The target was a periplasmic protein from Campylobacterota.

Target sequence: MFFRLLFYACCFGTFVSAHPHVFIETKVDVLPEKIIVTWSFDEMSSAMLMDDYDKNKNKKLDPDEVAFMEKDHFRTLEPYSYFIHMSDGKDEFDLKRVGEFSALFDAKKLIYTFAIPKPKFKKYELRFYDAEMYVALILKKEWLTCKEPMKCKIEGYDADFYYAYKVMVQE

Starting binder sequence: MSDSLRDYYIEKIRELTRKHGRRLSPEARARLAELLELMENGDDQETLYEAIAEFIEFAKEQKRKLQ

Predicted complex (target, then binder):
């Protein structure tokens, strides 16, 4: 019973399970010279972001809107390492720079694409998670491509009540 | 198609219920049962994602209380 909601509703909105979450279906293309990441936001998150950034309401993103979206939204994710954490098997590192940002709206979903520079390691892991557990990044085997000579594997793992994914890469 | 995401959260709900059910309020236990039903019986991705989101927030809240 939600007697707590009824009792506290007039003072503050303390409803334990009521808050937005963002689900991002994540495609990863591992190339010899860089890694291309494509985010497909869930439809609800996509609609909310488009409401904020589609200034002329044409349901498309102009170059100016993409540039503003990069500055005002995407780049604010840097403190969270863009939800991607690199490991060489011993230590975990935050991403320092990502580039080649682009965005488009297609089939009710907002899509971001960006690139991670080639790591200096010949063997590494990309770990996809949000430490605040607000964003869930979802990966699947069919959303991973790996160009020769790179070899890749994907696994899900338990991150303490959060199902996270890692992509293991070896040259 | 394997649904490792769904199976993970179903098992996490069951684990939380087994290990901590006696310390949960009746309301919290009813909420877990509702989330489990949504995950087991939901047939669209949006329903699953919403149930996952609600479970994650529930678990964060209970973790603070049980710590």
């Amino acid at each position: 019973m939600f007697f707590r909601l009824l009792f506290y509703a007039c003072c503050f909105g303390t409803f334990v399970s009521a808050h937005p979450h963002v689900f991002i279906e994540t495609k990863v293309d591992v190339l010899p010279e860089k890694i291309i990441v494509t985010w497909s936001f869930d439809e609800m998150s996509s609609a909310m972001l488009m409401d904020d950034y589609d200034k002329n309401k044409n349901k498309k993103l102009d170059p100016d809107e993409v540039a503003f979206m990069e500055k005002d939204h995407f780049r604010t994710l840097e403190p969270y390492s863009y939800f991607i954490h690199m490991s060489d098997g011993k230590d975990e590192f935050d991403l320092k720079r990502v580039g080649e940002f682009s965005a488009l709206f297609d089939a009710k979903k907002l899509i971001y694409t960006f690139a991670i520079p080639k790591p200096k390691f010949k063997k590494y892991e990309l770990r996809f998670y949000d430490a605040e557990m607000y964003v869930a990044l979802i990966l699947k085997k069919e959303w991973l491509t790996c160009k020769e000579p790179m070899k890749c594997k994907i696994e899900g793992y338990d991150a303490d009540f959060y199902y996270a994914y890692k992509v293991m890469v070896q040259e | 198609m394997s649904d490792s995401l769904r199976d993970y959260y179903i098992e996490k709900i069951r684990e939380l219920t087994r290990k901590h059910g006696r310390r949960l309020s009746p309301e919290a236990r009813a909420r877990l049962a509702e989330l489990l039903e949504l995950m087991e019986n939901g047939d669209d991705q949006e329903t699953l994602y919403e149930a996952i989101a609600e479970f994650i927030e529930f678990a964060k809240e209970q973790k603070r209380k049980l710590q």

All structures and binding effects described here were computed, not measured.

With the binder substitutions Q to K at position 45 and K to R at position 60, predicted binding worsened. On helix 3, Q45 had hydrogen-bonded to target E25, while K60 had bonded to the backbone of target E132 and rested on M133. The mutant could not be placed reliably, so the cause was unclear. The starting design remained the incumbent, the best design so far.

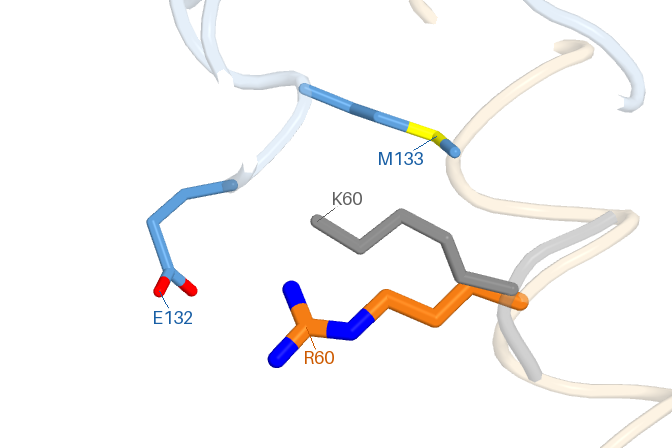
K to R at position 60 near target E132 and M133, with the old side chain gray, the new one orange and target residues blue. Only one of the repeated predictions is pictured each time, with dashes for its possible hydrogen bonds; the description keeps to bonds found in a majority of the models.

The mutant with S to Y at position 4 and Y to F at position 8 was predicted to reduce affinity. Both helix 1 residues had touched target Y163, and Y8 had hydrogen-bonded to target D158 and the backbone of F161 and Y162. No dependable pose emerged. Removing the Y8 hydroxyl may have hurt, but so may the added bulk at position 4.

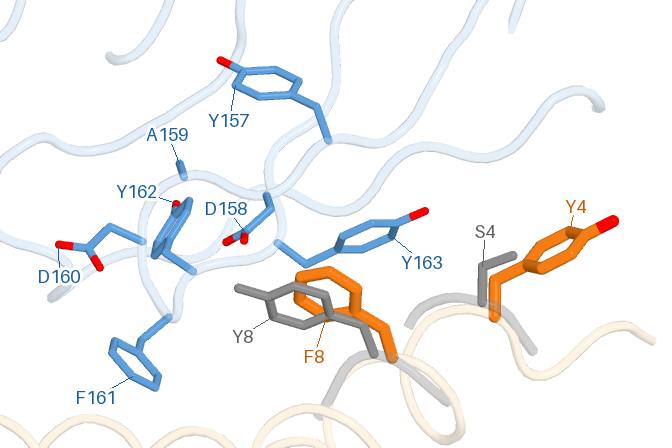
S to Y at position 4 and Y to F at position 8, beside target Y157 through Y163.

Pairing S to D at position 2 with A to G at position 53 was modelled as probably tighter than the incumbent. Loop residue 2, previously without a stable partner, now lay against target K140. G53 kept the backbone hydrogen bond to target H21 but gave up alanine's packing on H21 and F23, and binder Y9 gained contact with target Y162. Neither substitution could be credited alone, and both were carried forward.

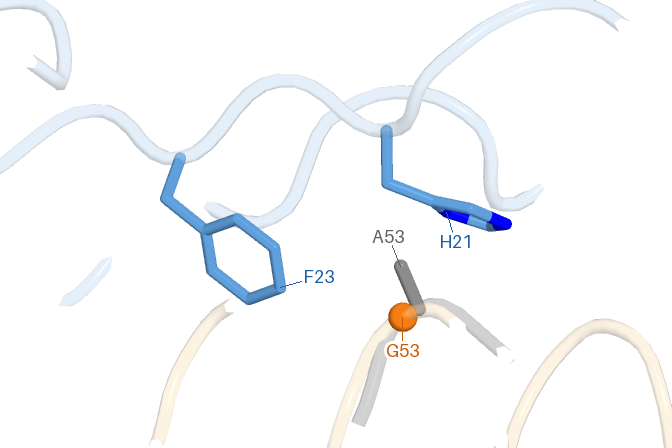
A to G at position 53, beside target H21 and F23.

For Y to I at position 9 with K to T at position 60, the predicted change in binding was a decrease. Y9 had lain against target Y162 and Y163 and bonded to the latter's backbone, whereas I9 found no lasting contact. T60 only grazed the target in a different pose, perhaps being too short for lysine's bonds to the E132 and M133 backbone.

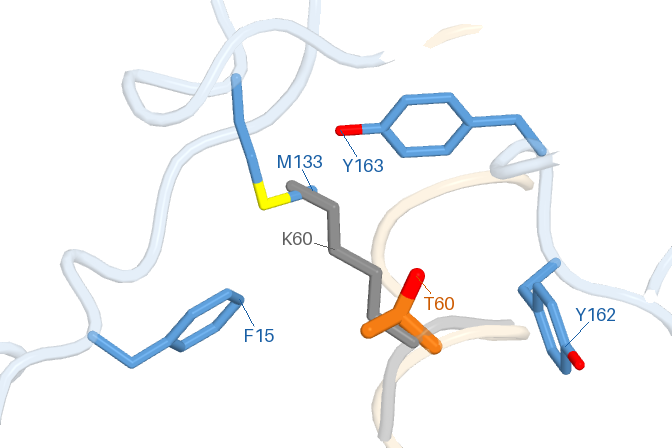
K to T at position 60, with target M133, Y162 and Y163.

D to V at position 2 with K to A at position 63 was flagged for a possible large loss of predicted affinity. V2 lost the contact with target K140, and A63 could not replace lysine's salt bridge to target D160, instead touching D158 and F161 in another pose. That charge pair may have helped orient the binder, though it was not tested separately.

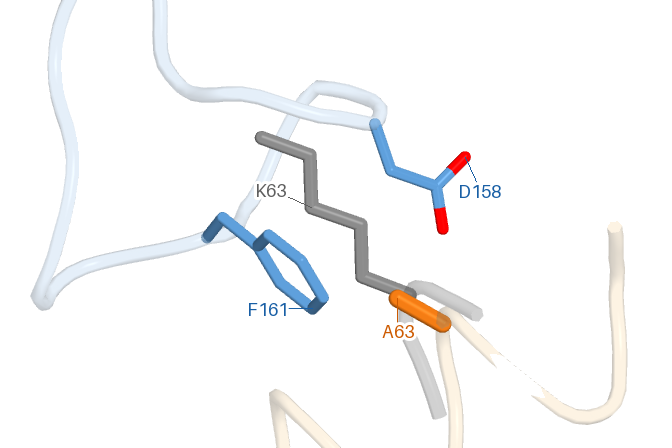
K to A at position 63, with target D158 and F161.

With Y to K at position 8 and K to Y at position 60, computed binding worsened. Of tyrosine's network, K8 retained only the packing on target Y163. Y60 exchanged lysine's backbone bonds for a hydrogen bond to target D160 and broader packing, while binder G53 and I56 let go of target H21. The new contacts apparently did not make up for the old.

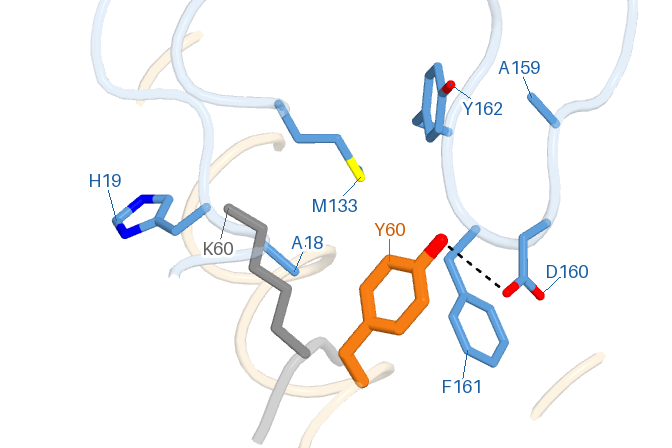
K to Y at position 60, among target A18, M133, D160 and F161.

The mutant carrying Y to R at position 9 and E to K at position 46 was expected to reduce affinity sharply. Binder E46 had sat near the acidic target residues D42 and E43, where lysine could in principle relieve repulsion, but Y9's ring had packed against target Y162 and Y163. Without a trustworthy pose, the loss could not be traced to particular contacts.

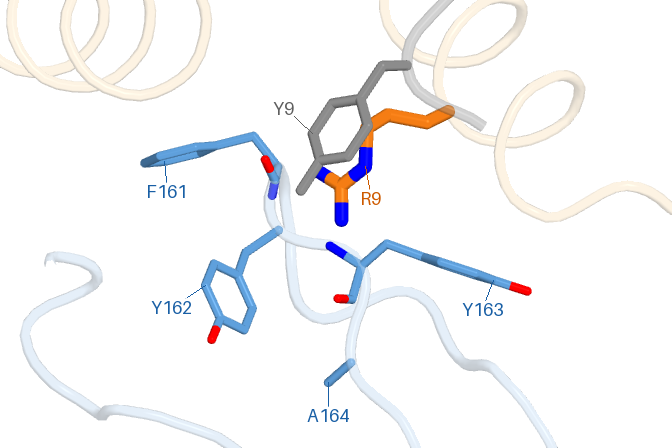
Y to R at position 9, near target F161 through A164.

E to M at position 46 alone was modelled as probably looser than the incumbent. Methionine removed the like-charge pairing and touched target D42 instead of E43. Elsewhere, binder K12 lost its bond to the backbone of target D160, and binder K60 left target F161. Removing an apparent repulsion was thus no guarantee of a gain.

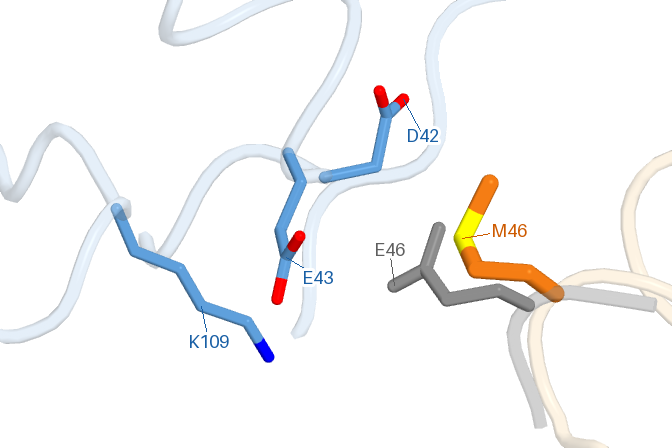
E to M at position 46, with target D42, E43 and K109.

For Y to M at position 49 with I to L at position 56, the computed effect on binding was a decrease. Y49 had spanned target F23, E25, D42 and I138 and hydrogen-bonded to E25; methionine reached only F23. L56 kept target H21 and added M133 and Y162, which made the missing tyrosine the likelier cause.

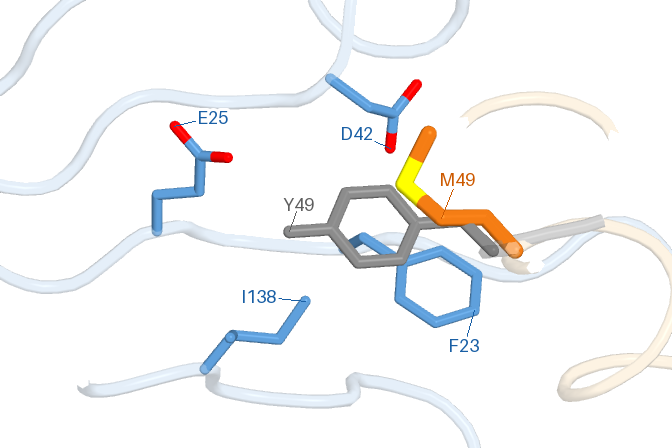
Y to M at position 49, with target F23, E25, D42 and I138.

E to I at position 46 with I to V at position 56 drew a flag for a possible steep drop in predicted affinity. The original side chains had rested on target E43 and H21, respectively. Valine shortens the reach at position 56, and isoleucine suits a helix less well than glutamate, but the mutant's placement was too uncertain to support either explanation.

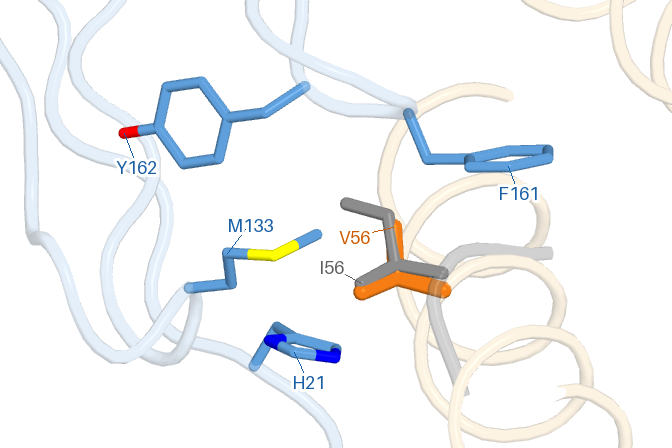
I to V at position 56, near target H21, M133, F161 and Y162.

With Y to L at position 8 alone, predicted binding weakened. Y8 had combined hydrogen bonds and ring packing across the target stretch from D158 to Y163. Leucine, with neither ring nor hydroxyl, ended up against target E25, I138, K140 and W143 in a different pose. This suggested that Y8 helped fix the whole binder's orientation.

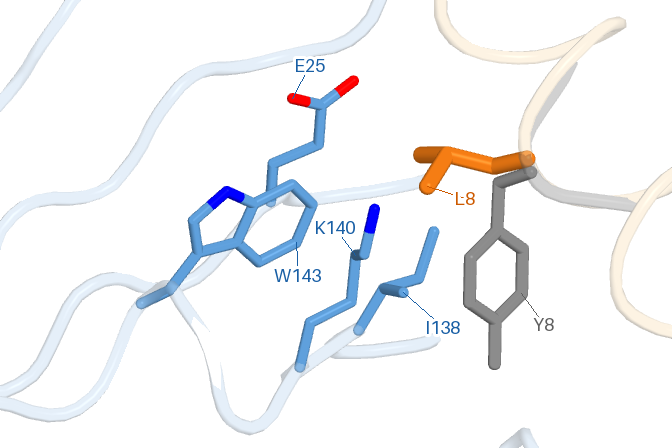
Y to L at position 8, with target E25, I138, K140 and W143.

The mutant with Y to H at position 49 was computed to lower affinity. Like methionine, histidine retained only target F23, losing the bond to E25 and the packing on D42 and I138. A smaller polar ring seemed unable to bridge the hydrophobic and acidic residues as tyrosine had.

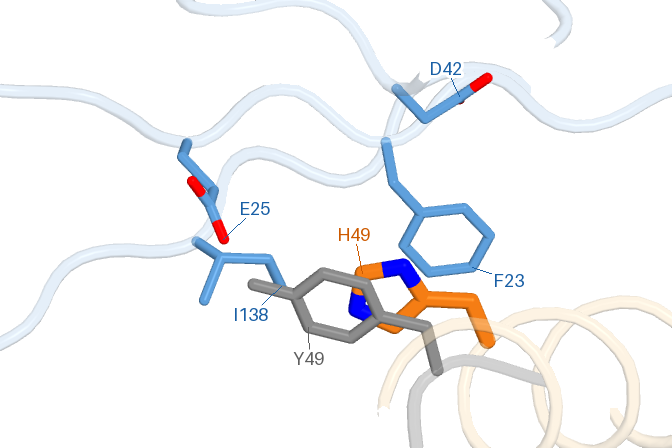
Y to H at position 49, beside target F23, E25, D42 and I138.

Combining Y to L at position 8 with Y to I at position 49 was predicted to be probably looser than the incumbent. The binder again adopted another pose, with L8 against target E25, I138 and W143, and I49 touching only target F23. Aliphatic side chains appeared to find hydrophobic surface without replacing the tyrosines' directional bonds.

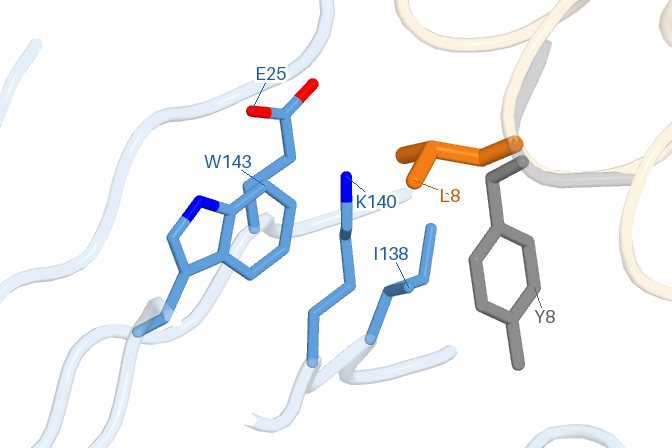
Y to L at position 8, shown with target E25, I138, K140 and W143.

For Y to L at position 8 with I to S at position 52, the expected change in binding was a large decrease. I52 had covered target F23, a ring poorly served by a small polar serine. No reliable pose was obtained, but the fall exceeded that for leucine at position 8 alone, suggesting that I52 contributed too.

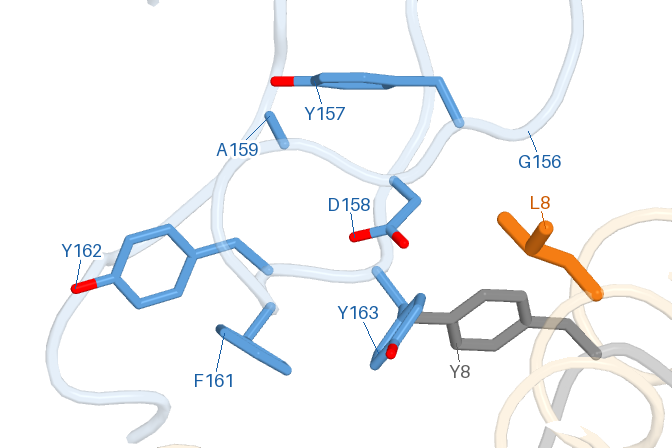
Y to L at position 8, near target D158, F161, Y162 and Y163.

E to D at position 46 with I to R at position 52 was flagged as a possible loss of modelled affinity. D46 remained near the like charge of target D42, while R52 touched target A136 instead of F23. The pose shifted, separating binder L5 from target I138. As with serine, a polar replacement for I52 may have been a poor match for F23.

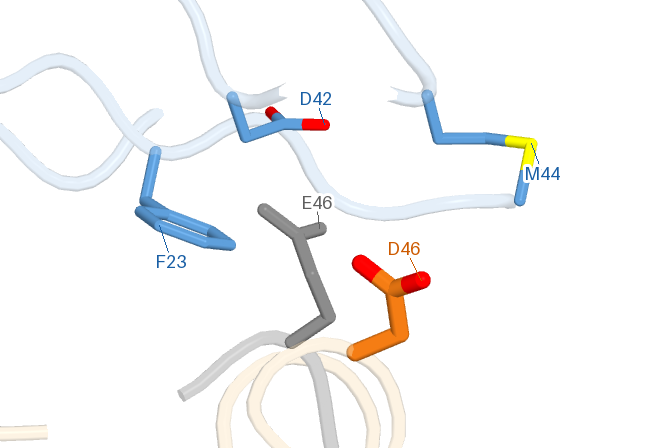
E to D at position 46, with target F23, D42 and M44.

With Y to S at position 8, modelled binding worsened. Serine kept a hydroxyl but made no persistent contact, presumably lacking the ring's reach. As the binder shifted, its L5, Y49 and I56 lost target Y163, I138 and H21, respectively, so the disturbance spread across both contacting helices.

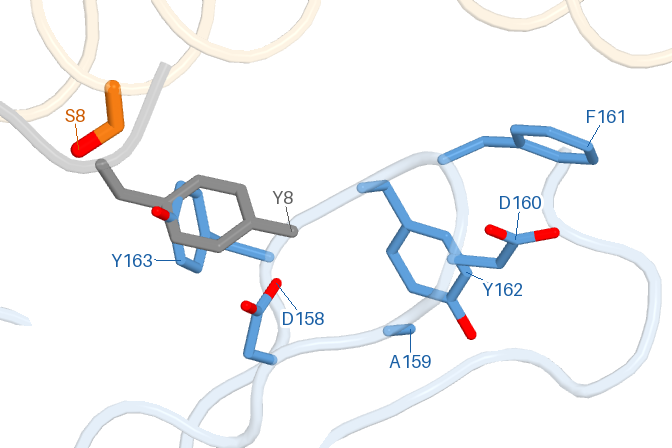
Y to S at position 8, beside target D158 through Y163.

The mutant with E to D at position 57 was predicted to enhance affinity. On helix 3, aspartate hydrogen-bonded to and packed against target H21 just as glutamate had, while binder K12 lost contact with target F161. The contacts did not explain the gain, although a shorter acid may sacrifice less flexibility to make the same bond. This mutant became the incumbent.

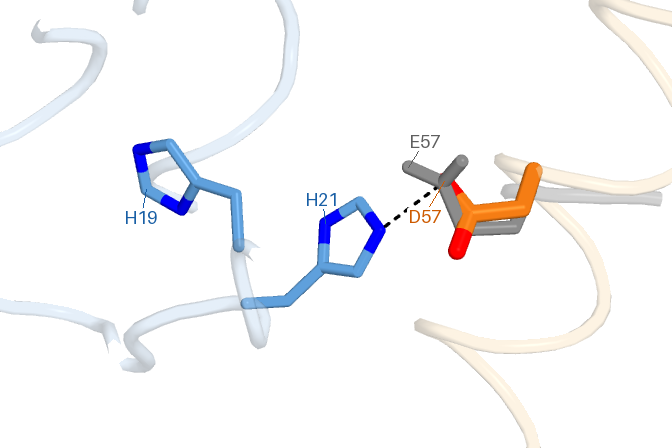
E to D at position 57, with target H19 and H21.

Y to S at position 8 together with F to Y at position 55 was modelled as probably much looser than the incumbent. In a displaced pose, S8 merely brushed target Y165, and position 55 traded a faint contact with target F161 for one with Y163. A new salt bridge from binder D2 to target K140 apparently could not offset losing the Y8 network.

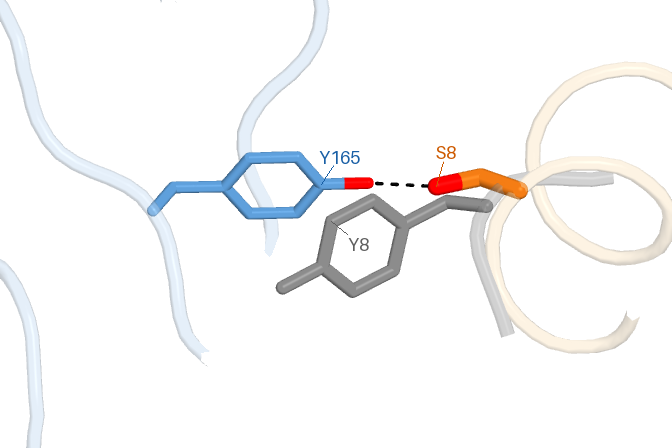
Y to S at position 8, with target Y165.

S to E at position 4 with A to V at position 59 was flagged for a possible gain in predicted affinity. Where serine had only skimmed target Y163, E4 packed against it and formed a hydrogen bond. V59 kept the contact with target F161 using a larger hydrophobic side chain, and binder K12 and L16 joined it there. Either substitution may have helped, and both were kept.

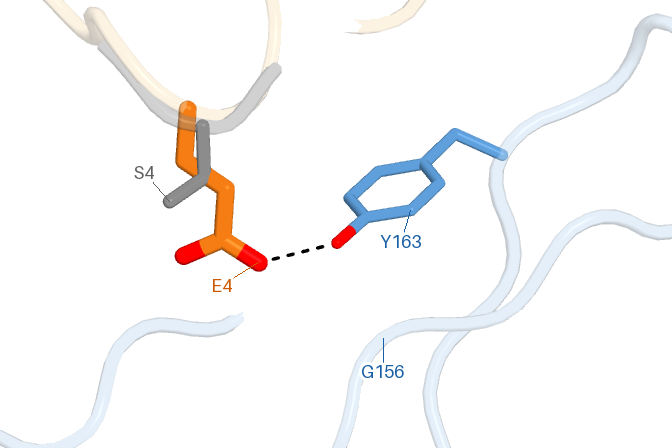
S to E at position 4, with target G156 and Y163.

That mutant was the best design overall, predicted to bind far better than the start and with a confidently modelled interface. It carried S to D at position 2, S to E at position 4, A to G at position 53, E to D at position 57 and A to V at position 59.

Final binder sequence: MDDELRDYYIEKIRELTRKHGRRLSPEARARLAELLELMENGDDQETLYEAIGEFIDFVKEQKRKLQ

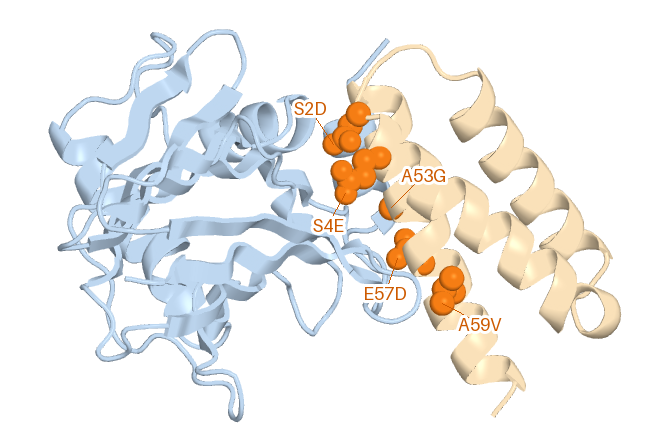
The whole final complex, with the target pale blue, the binder pale orange and side chains differing from the start as orange spheres.

The predictions favored a binder that held the target's D158 to Y163 stretch with both packing and polar bonds. On helix 1, that meant tyrosine at position 8 above all, supported by Y9, a hydrophobic L5 and a hydrogen-bonding E4, with D2 in the preceding loop beside target K140. Hydrophobic binder residues L16, F55 and V59 surrounded target F161, while binder K12 and K63 supplied positive charges for target D158 and D160.

Along the rest of helix 3, they favored tyrosine at position 49 to link target F23 and I138 with E25, and a hydrophobic I52 against F23. Target H21 was best served by the binder's small G53, aliphatic I56 and short acidic D57, with the long K60 reaching the backbone of target E132. Only the preferences at positions 8, 46, 49 and 57 were isolated by single substitutions; the others rested on paired substitutions or contacts alone. The predictions argued against replacing the interface tyrosines, making position 52 polar, shortening the lysines at positions 60 and 63, or removing binder E46 merely because it faced other acids.